# Tuning a nanobody against a Rieske domain protein

The target is a Rieske domain-containing protein from the bacterial family Intrasporangiaceae. The site spans several strands and neighboring loops, mixing arginines with nonpolar side chains.

Target sequence: MASARVASARVAPDLVALCGLKHVPTRHGAAITVAGVPLALFRAGDRVWAVEDRNPYTGCGVAGGRMSRVGRTPVVVSPMYHLVFDLRTGACLNAVGLPQQRLRTVPVEVVADVVHIDVTALRADRAVAVGVSA

Starting nanobody: QVQLQESGGGLVQPGGSLRLSCAASGSSFPIDIMGWYRQVPGKERELVATIFLDGDAMFADSARGRFTISRGNAKNTVYLQMNNLKPEDTAVYYCWSETEEPNTGATWGQGTQVTVSS

This is the structural model for those sequences.
């Protein structure tokens, strides 16, 4: 119905439905592999964030981490070393004294309680998604 | 600006106990995540324990079973109870807290020395 306008502008060109919102837990993440890329989904209320399921400092997964918050910022506290990652930007909030590295984030939309992800960034070179509006 | 002050360090014999305190000031709201790291001179800081606002906690393997962490719900103070201390627990212990301020990252205390020797 209203989705006809979605094709025109700011929606990433290759959104794929993943799962119902209710299947994403709220205390820790859900691991899922999409287009060969391991991802972790995190949820707070009606909001979902997706990141590559690989801690940039350790190479270990983050899906088992504790979802929490810092003020209004959604975070995951990694299972190993308790690194605190901002789920919106991938920045590590407690990496002072370490080289800055980011948890790779992936654009997500929730439409009618279904989680969608932009697979264009996953299939290409895993760089910044092409065709996403600024 | 959040400031952290550690206390409770000292000299203790192997098998003994110490309780470290960290008081946060300068925050107008409860700090969501706080914890403890430790550092032996010449080495990187290593994790000890992390505590969340609801009192839930996570521990490094070296601390699990021997240390407990708690906080005062109405105050930004955390406590690290260290039991059955071993010589390898000798280090400077740093309190750490998150900060909501953009681009500032974590805040660290000045540290308190713990020495475990016979």
């Amino acid at each position: 119905m209203a989705s006809a306008r979605v094709a025109s502008a700011r929606v990433a060109p290759d959104l794929v439905a993943l799962c119902g919102l209710k299947h994403v837990p709220t205390r820790h993440g859900a691991a899922i592999t999409v287009a060969g890329v391991p991802l972790a989904l995190f949820r707070a209320g009606d909001r979902v964030w997706a990141v590559e399921d690989r801690n940039p400092y350790t190479g270990c997964g983050v899906a088992g981490g504790r979802m929490s918050r810092v003020g209004r910022t959604p975070v995951v506290v990694s299972p190993m070393y308790h690194l605190v990652f901002d789920l919106r930007t991938g920045a590590c909030l407690n990496a002072v004294g370490l080289p800055q590295q980011r948890l790779r984030t992936v654009p997500v939309e929730v439409v009618a309680d279904v989680v969608h992800i932009d697979v264009t960034a996953l299939r290409a070179d895993r760089a910044v998604a092409v065709g996403v509006s600024a | 600006q959040v400031q952290l002050q550690e206390s409770g360090g000292g000299l203790v014999q192997p098998g003994g106990s110490l309780r470290l305190s960290c008081a946060a000031s300068g925050s107008s709201f409860p700090i969501d995540i706080m914890g403890w790291y430790r550092q032996v001179p010449g080495k990187e800081r290593e994790l000890v324990a992390t505590i969340f606002l609801d009192g839930d906690a996570m521990f490094a393997d070296s601390a699990r079973g021997r240390f407990t962490i708690s906080r005062g719900n109405a105050k930004n103070t955390v406590y690290l109870q260290m039991n059955n201390l071993k010589p390898e627990d000798t280090a400077v212990y740093y309190c750490w807290s998150e900060t909501e301020e953009p681009n500032t990252g974590a805040t660290w205390g000045q540290g308190t020395q713990v020495t475990v020797s016979s």

Residues are numbered sequentially along each chain, not by an antibody scheme. Every structure and binding outcome here is a prediction drawn from a modeled interface, not a measurement. Each variant is compared with the parent sequence, the best design up to that point. All changes are in the binder.

## 1. Positions 56 and 59

In CDR2, Asp56 forms salt bridges with target Arg27 and Arg66, while Phe59 grazes target His82. Is changing aspartate 56 and phenylalanine 59 both to glutamine going to weaken predicted binding?

Yes, greatly, and no reliable pose emerges. Neutral glutamine cannot form salt bridges, a plausible cost, although the change at 59 may also matter.

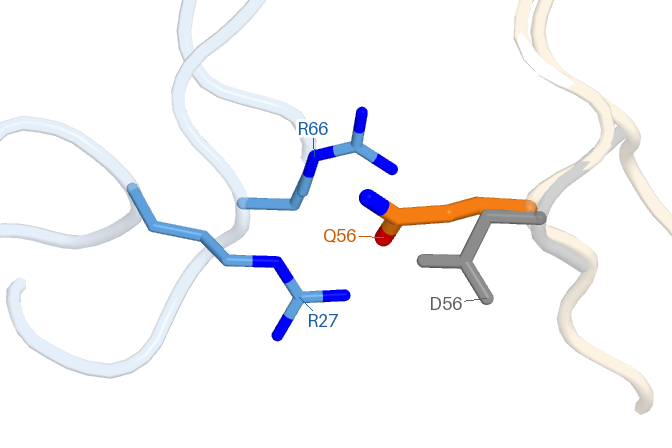
Aspartate 56 to glutamine, overlaid on the parent's pose near target Arg27 and Arg66, with the old side chain gray, the new one orange and target residues blue. Dashes in these pictures mark polar contacts in a single prediction; the description keeps to bonds found in a majority of the models.

## 2. Positions 56, 99 and 100

Asp56 pairs with the two arginines; in CDR3, Thr99 brushes target Val70 and Glu100 rests against target Gly71. Does changing aspartate 56 to glutamate, threonine 99 to tryptophan and glutamate 100 to threonine enhance predicted binding?

No, it reduces it sharply, leaving the placement uncertain. Glutamate preserves the charge at 56, so its extra length or the CDR3 changes may be responsible.

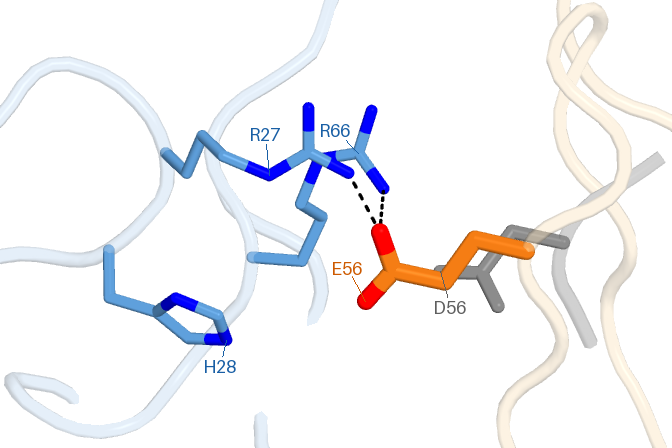
Aspartate 56 to glutamate, with target Arg27, His28 and Arg66.

## 3. Positions 58 and 99

Met58 in CDR2 lies against target Val77, Pro79 and His82, and Thr99 skims target Val70. Is the binder improved by methionine 58 to arginine with threonine 99 to proline?

It appears not; predicted binding is much worse, with no dependable pose. Arginine brings positive charge near target Arg66, and proline may distort CDR3.

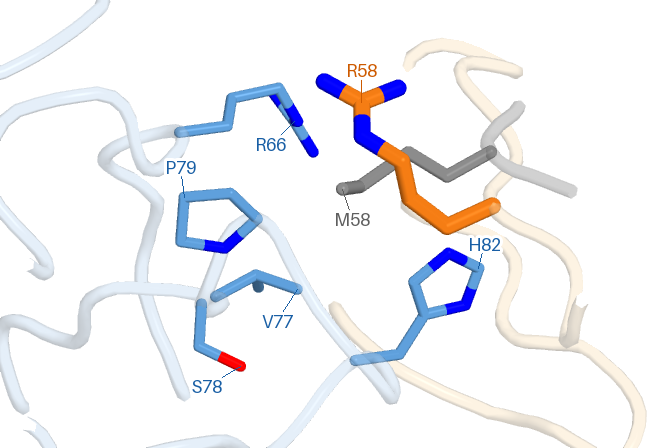
Methionine 58 to arginine, with target Arg66, Val77, Pro79 and His82.

## 4. Positions 53 and 58

Leu53 in CDR2 hardly reaches target Arg69, while Met58 covers the patch around target Val77. What is the verdict on leucine 53 to arginine with methionine 58 to leucine?

It is predicted to be strongly detrimental, and the binder finds no convincing position. Arg53 may be repelled by target Arg69, or branched leucine may fit less well than flexible methionine.

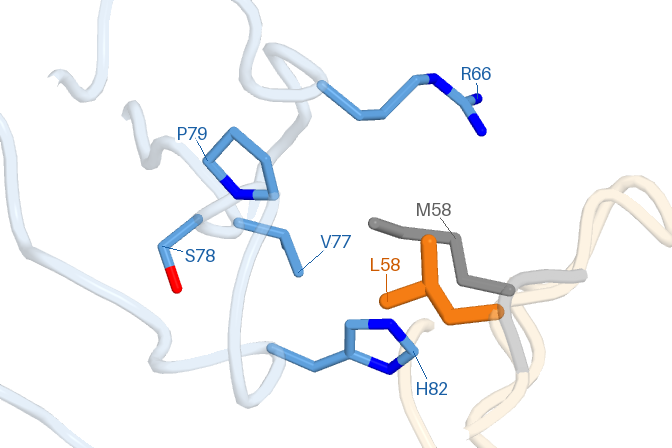
Methionine 58 to leucine, overlaid on the parent's pose near target Val77, Pro79 and His82.

## 5. Positions 56 and 59

Asp56 bridges target Arg27 and Arg66, and Phe59 lightly touches target His82. What do aspartate 56 to isoleucine and phenylalanine 59 to tyrosine do to binding?

They severely impair predicted binding and yield no trustworthy pose. Tyrosine adds only a hydroxyl, so placing a nonpolar group between the arginines seems the likelier problem.

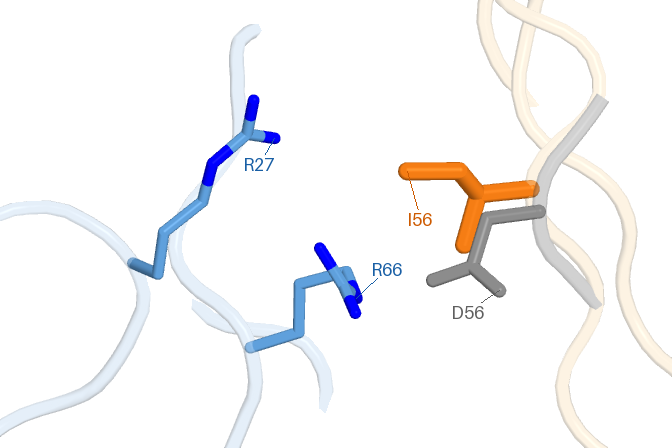
Aspartate 56 to isoleucine, with target Arg27 and Arg66.

## 6. Positions 32 and 52

Asp32 in CDR1 sits against target Arg69 and Val70, forming a salt bridge with the arginine and a hydrogen bond to the target's Gly71 backbone. Phe52 in CDR2 contacts target Arg66, Ser68 and Val77. If we swap aspartate 32 to serine and phenylalanine 52 to tyrosine, does the binder hold on differently?

Yes, it is predicted to lose much of its hold, with no settled pose. Serine gives up the salt bridge, and tyrosine's hydroxyl may crowd the interface.

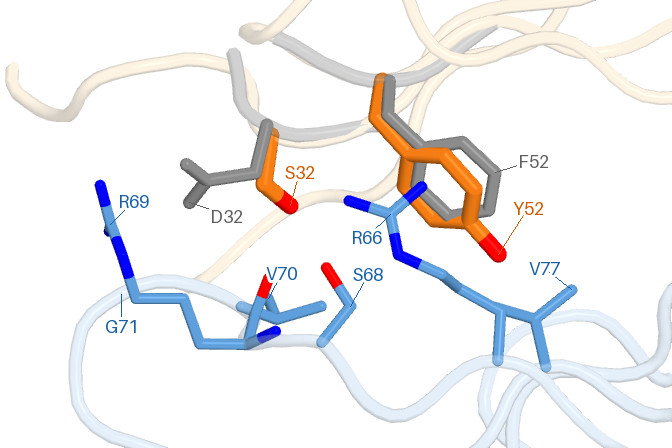
Phenylalanine 52 to tyrosine and aspartate 32 to serine, overlaid on the parent's pose near target Arg66, Ser68, Arg69 and Val77.

## 7. Positions 52 and 98

Phe52 meets target Arg66, Ser68 and Val77, while Glu98 in CDR3 leans on target Val70. Is changing phenylalanine 52 and glutamate 98 both to leucine going to weaken predicted binding?

No, it is far better, and this variant becomes the parent sequence. Leu98 contacts target Val70, Val84 and Leu93, while Leu52 keeps target Arg66 and Ser68. Binder Thr104 gains target Leu93, although binder Tyr37 and Trp96 lose contacts. Replacing a charge with leucine on a nonpolar patch probably helps, but neither change is tested alone.

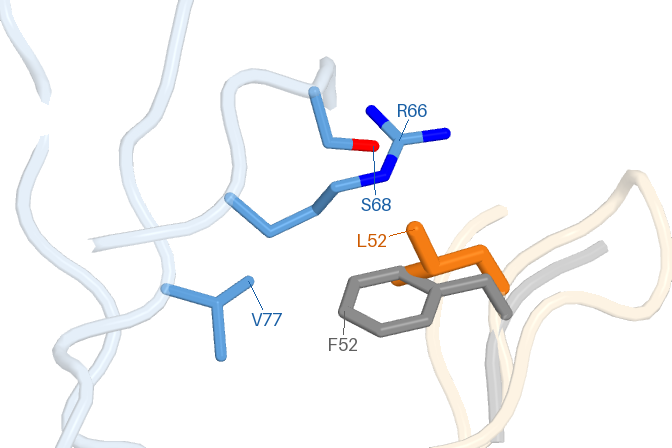
Phenylalanine 52 to leucine, with target Arg66, Ser68 and Val77.

## 8. Positions 50 and 96

Thr50 in CDR2 hydrogen-bonds to target His82, and Trp96 in CDR3 now only grazes target Asn94. Does changing threonine 50 and tryptophan 96 both to tyrosine enhance predicted binding?

No, it falls steeply. Tyr50 presses on target His82 and bonds to its backbone, while Tyr96 still grazes target Asn94. Binder Glu44 gains target Gly97, but binder Leu47 loses target Tyr81 and His82, and Leu52 loses target Ser68. The bulky ring at 50 may push its neighbors away.

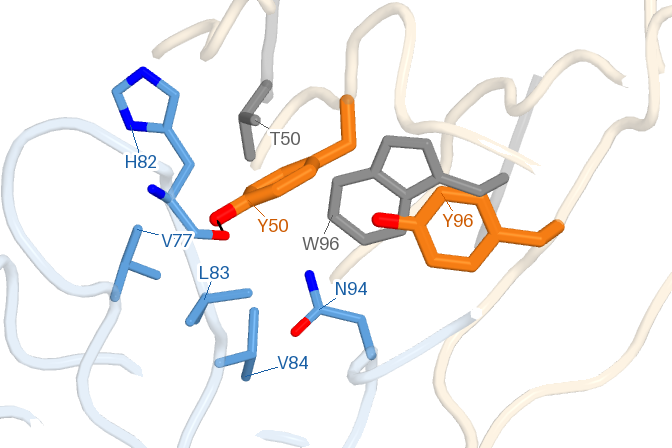
Threonine 50 and tryptophan 96 to tyrosine, with target His82, Val84 and Asn94.

## 9. Positions 32 and 106

Asp32 pairs with target Arg69. Ala106 in CDR3 makes a backbone hydrogen bond with target Leu93 and touches target Asn94. Is the binder improved by aspartate 32 to glutamine with alanine 106 to arginine?

It appears not; predicted binding worsens greatly and the pose is unresolved. The salt bridge is sacrificed, and arginine may be too large where the backbones meet.

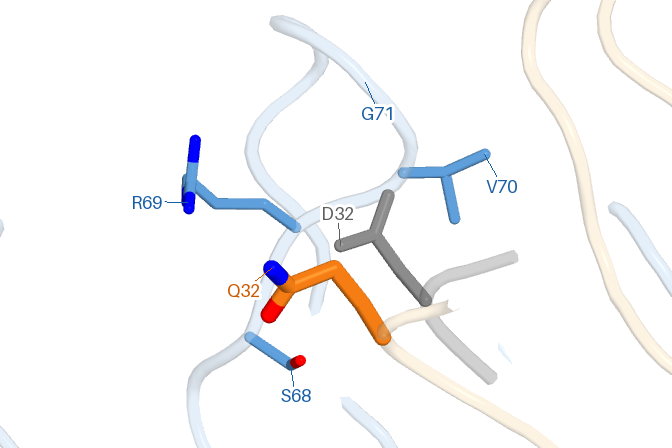
Aspartate 32 to glutamine, with target Arg69, Val70 and Gly71.

## 10. Positions 32 and 98

Asp32 engages target Arg69 through Gly71, and Leu98 covers target Val70, Val84 and Leu93. What is the verdict on aspartate 32 to tryptophan with leucine 98 to asparagine?

The prediction is heavily detrimental, with no credible pose. Both changes plausibly hurt: one removes a charge pair, and the other puts a polar amide on a greasy surface.

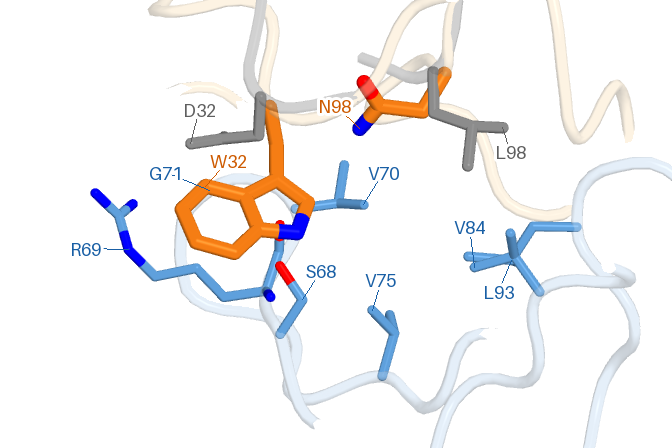
Aspartate 32 to tryptophan and leucine 98 to asparagine, overlaid on the parent's pose near target Arg69, Val70, Val84 and Leu93.

## 11. Positions 52 and 106

Leu52 rests on target Arg66 and Ser68, and Ala106 adjoins target Leu93 and Asn94. What do leucine 52 to histidine and alanine 106 to tyrosine do to binding?

They badly impair predicted binding, and no clear placement results. Histidine may be too polar for 52, or tyrosine too bulky for 106.

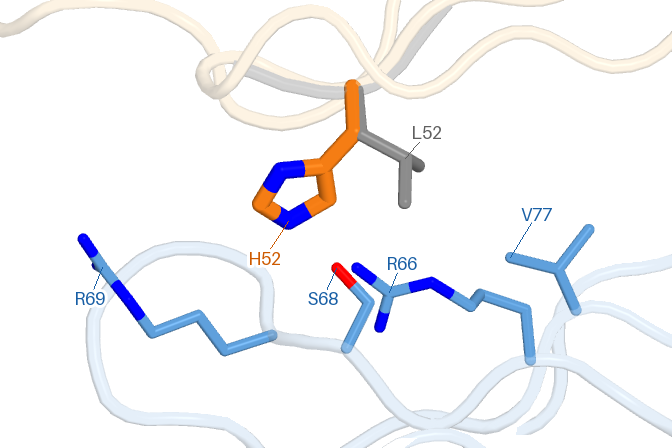
Leucine 52 to histidine, overlaid on the parent's pose near target Arg66, Ser68 and Val77.

## 12. Positions 53, 104 and 105

Leu53 brushes target Arg69. In CDR3, Thr104 contacts target Val70, Thr73 and Leu93, hydrogen-bonding to Thr73, while Gly105 skims target Leu93. If we swap leucine 53 to serine, threonine 104 to leucine and glycine 105 to leucine, does the binder hold on differently?

Yes, it is predicted to hold on better, and all three changes carry forward. Ser53 hydrogen-bonds to target Ser68, Leu104 keeps the same three neighbors without the hydrogen bond, and Leu105 settles against target Leu93. Binder Trp96 regains target Val84, while Glu100 loses a bond to the target's Arg72 backbone. Added nonpolar contact and the serine's bond may both contribute.

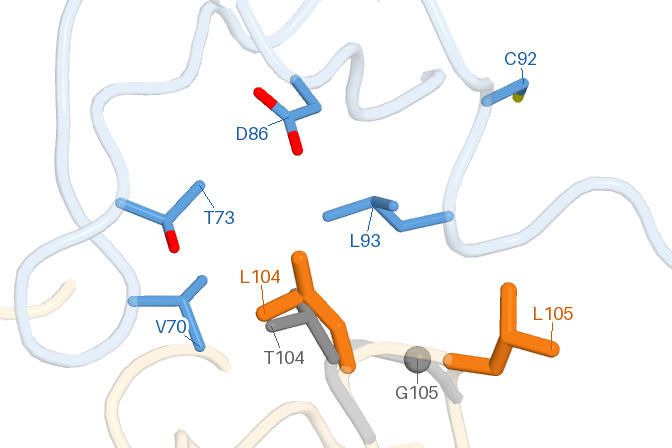
Threonine 104 and glycine 105 to leucine, with target Val70, Thr73 and Leu93.

## 13. Positions 50 and 52

Thr50 touches and hydrogen-bonds to target His82, and Leu52 now lies against target Arg66 and Val77. Is changing threonine 50 to valine and leucine 52 to serine going to weaken predicted binding?

Yes, substantially, with no reliable pose. Valine is close to threonine in size, whereas serine removes most of the nonpolar bulk at 52, perhaps the greater loss.

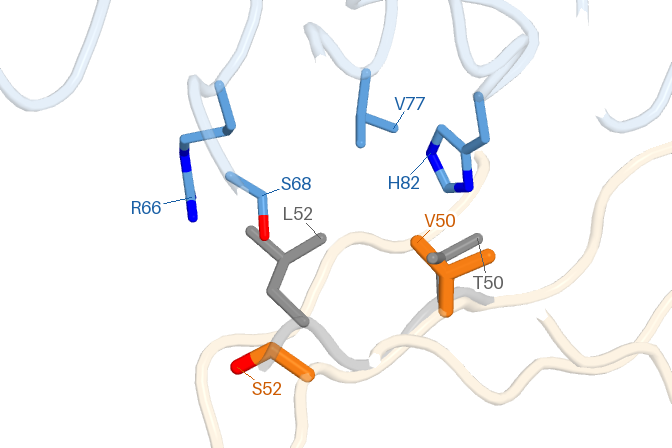
Leucine 52 to serine and threonine 50 to valine, overlaid on the parent's pose near target Arg66, Val77 and His82.

## 14. Positions 52 and 104

Leu52 contacts target Arg66 and Val77, and Leu104 contacts target Val70, Thr73 and Leu93. Does changing leucine 52 to phenylalanine and leucine 104 to aspartate enhance predicted binding?

No, it is about the same, so the parent sequence stays. Phe52 adds target Ser68, while Asp104 only brushes target Thr73 and Leu93. Gain and loss may cancel, or both may be minor.

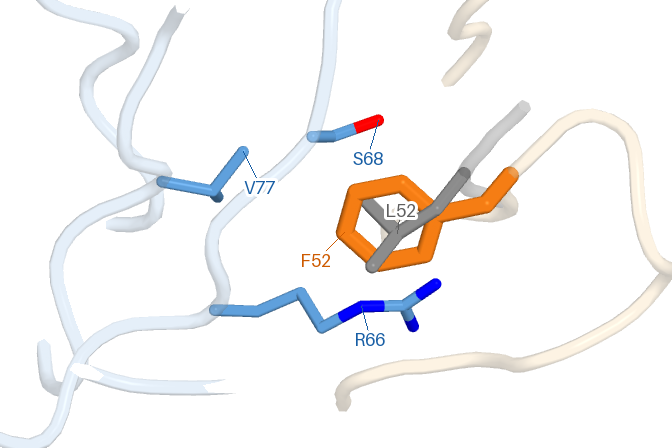
Leucine 52 to phenylalanine, with target Arg66, Ser68 and Val77.

## 15. Positions 50 and 52

Thr50 bonds to target His82, and Leu52 sits on target Arg66 and Val77. Is the binder improved by changing threonine 50 and leucine 52 both to isoleucine?

It appears so; predicted binding improves, making this the parent sequence. Ile50 lightly touches target His82, Val84 and Asn94, and Ile52 contacts target Arg66 and Ser68. Binder Tyr37 gains a hydrogen bond to target Asn94 and contact with Val96, and binder Asp32 packs against target Arg69. Binder Leu47, Trp96 and Leu105 each lose a contact. The isoleucines' own contacts explain little, so the binder may simply sit more favorably.

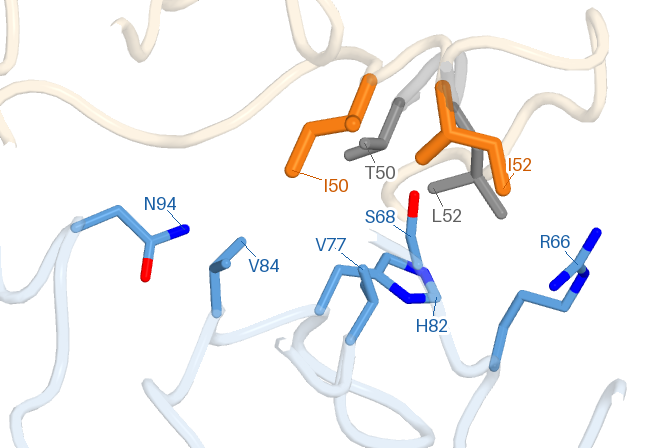
Leucine 52 and threonine 50 to isoleucine, with target Arg66, Ser68, His82 and Val84.

## 16. Positions 52, 103 and 104

Ile52 touches target Arg66 and Ser68, Asn103 in CDR3 has no lasting contact, and Leu104 covers target Val70, Thr73 and Leu93. What is the verdict on isoleucine 52 to phenylalanine, asparagine 103 to aspartate and leucine 104 to aspartate?

It is predicted to be very detrimental. Phe52 adds target Val77, but neither aspartate engages the target. Binder Asp32 and Ile33 lose target Val70, and Glu100 loses its bond to target Thr73. Phe52 with Asp104 is neutral in variant 14, so the extra charge at 103 or the isoleucine background may make the difference.

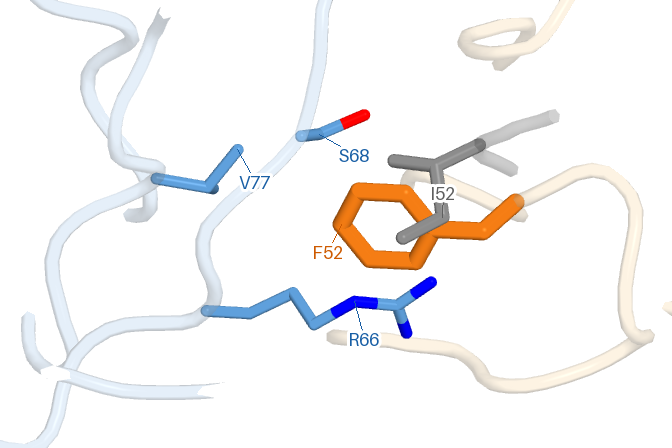
Isoleucine 52 to phenylalanine, with target Arg66, Ser68 and Val77.

## What this target wants

The best design is variant 15, predicted to bind far better than the start through a confidently modeled interface. It carries Ile50, Ile52, Ser53, Leu98, Leu104 and Leu105.

Final sequence: QVQLQESGGGLVQPGGSLRLSCAASGSSFPIDIMGWYRQVPGKERELVAIIISDGDAMFADSARGRFTISRGNAKNTVYLQMNNLKPEDTAVYYCWSLTEEPNLLATWGQGTQVTVSS

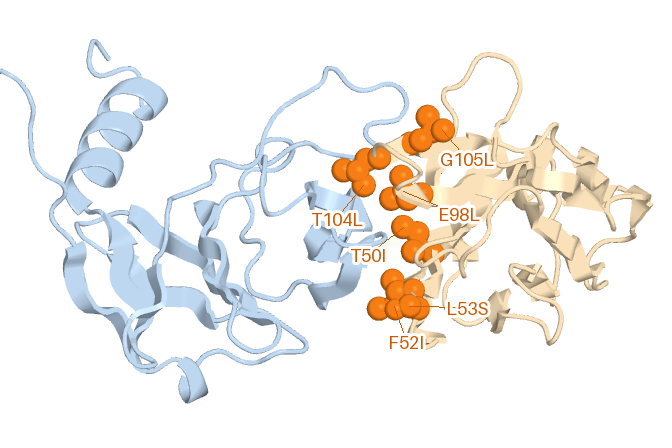
The final complex, with the target pale blue, the binder pale orange and side chains that differ from the start as orange spheres.

The predictions favor aspartates facing the target's arginines: binder Asp32 at Arg69, and binder Asp54 and Asp56 at Arg27 and Arg66. They also favor medium-sized nonpolar side chains, with binder Leu98 and Leu104 on the patch around target Val70 and Leu93, isoleucine at 50 and 52, and Met58 against target Val77 and His82. Framework residues Tyr37, Leu47 and Trp108 extend the interface over target His82, Asn94 and Val96.

Because changes always come in groups, the cautions are inferences. The predictions argue against replacing Asp32 or Asp56, putting arginine at 53 or 58, making 52 or 98 polar, placing large side chains at 106 or tyrosine at 50, and pairing aspartates at 103 and 104.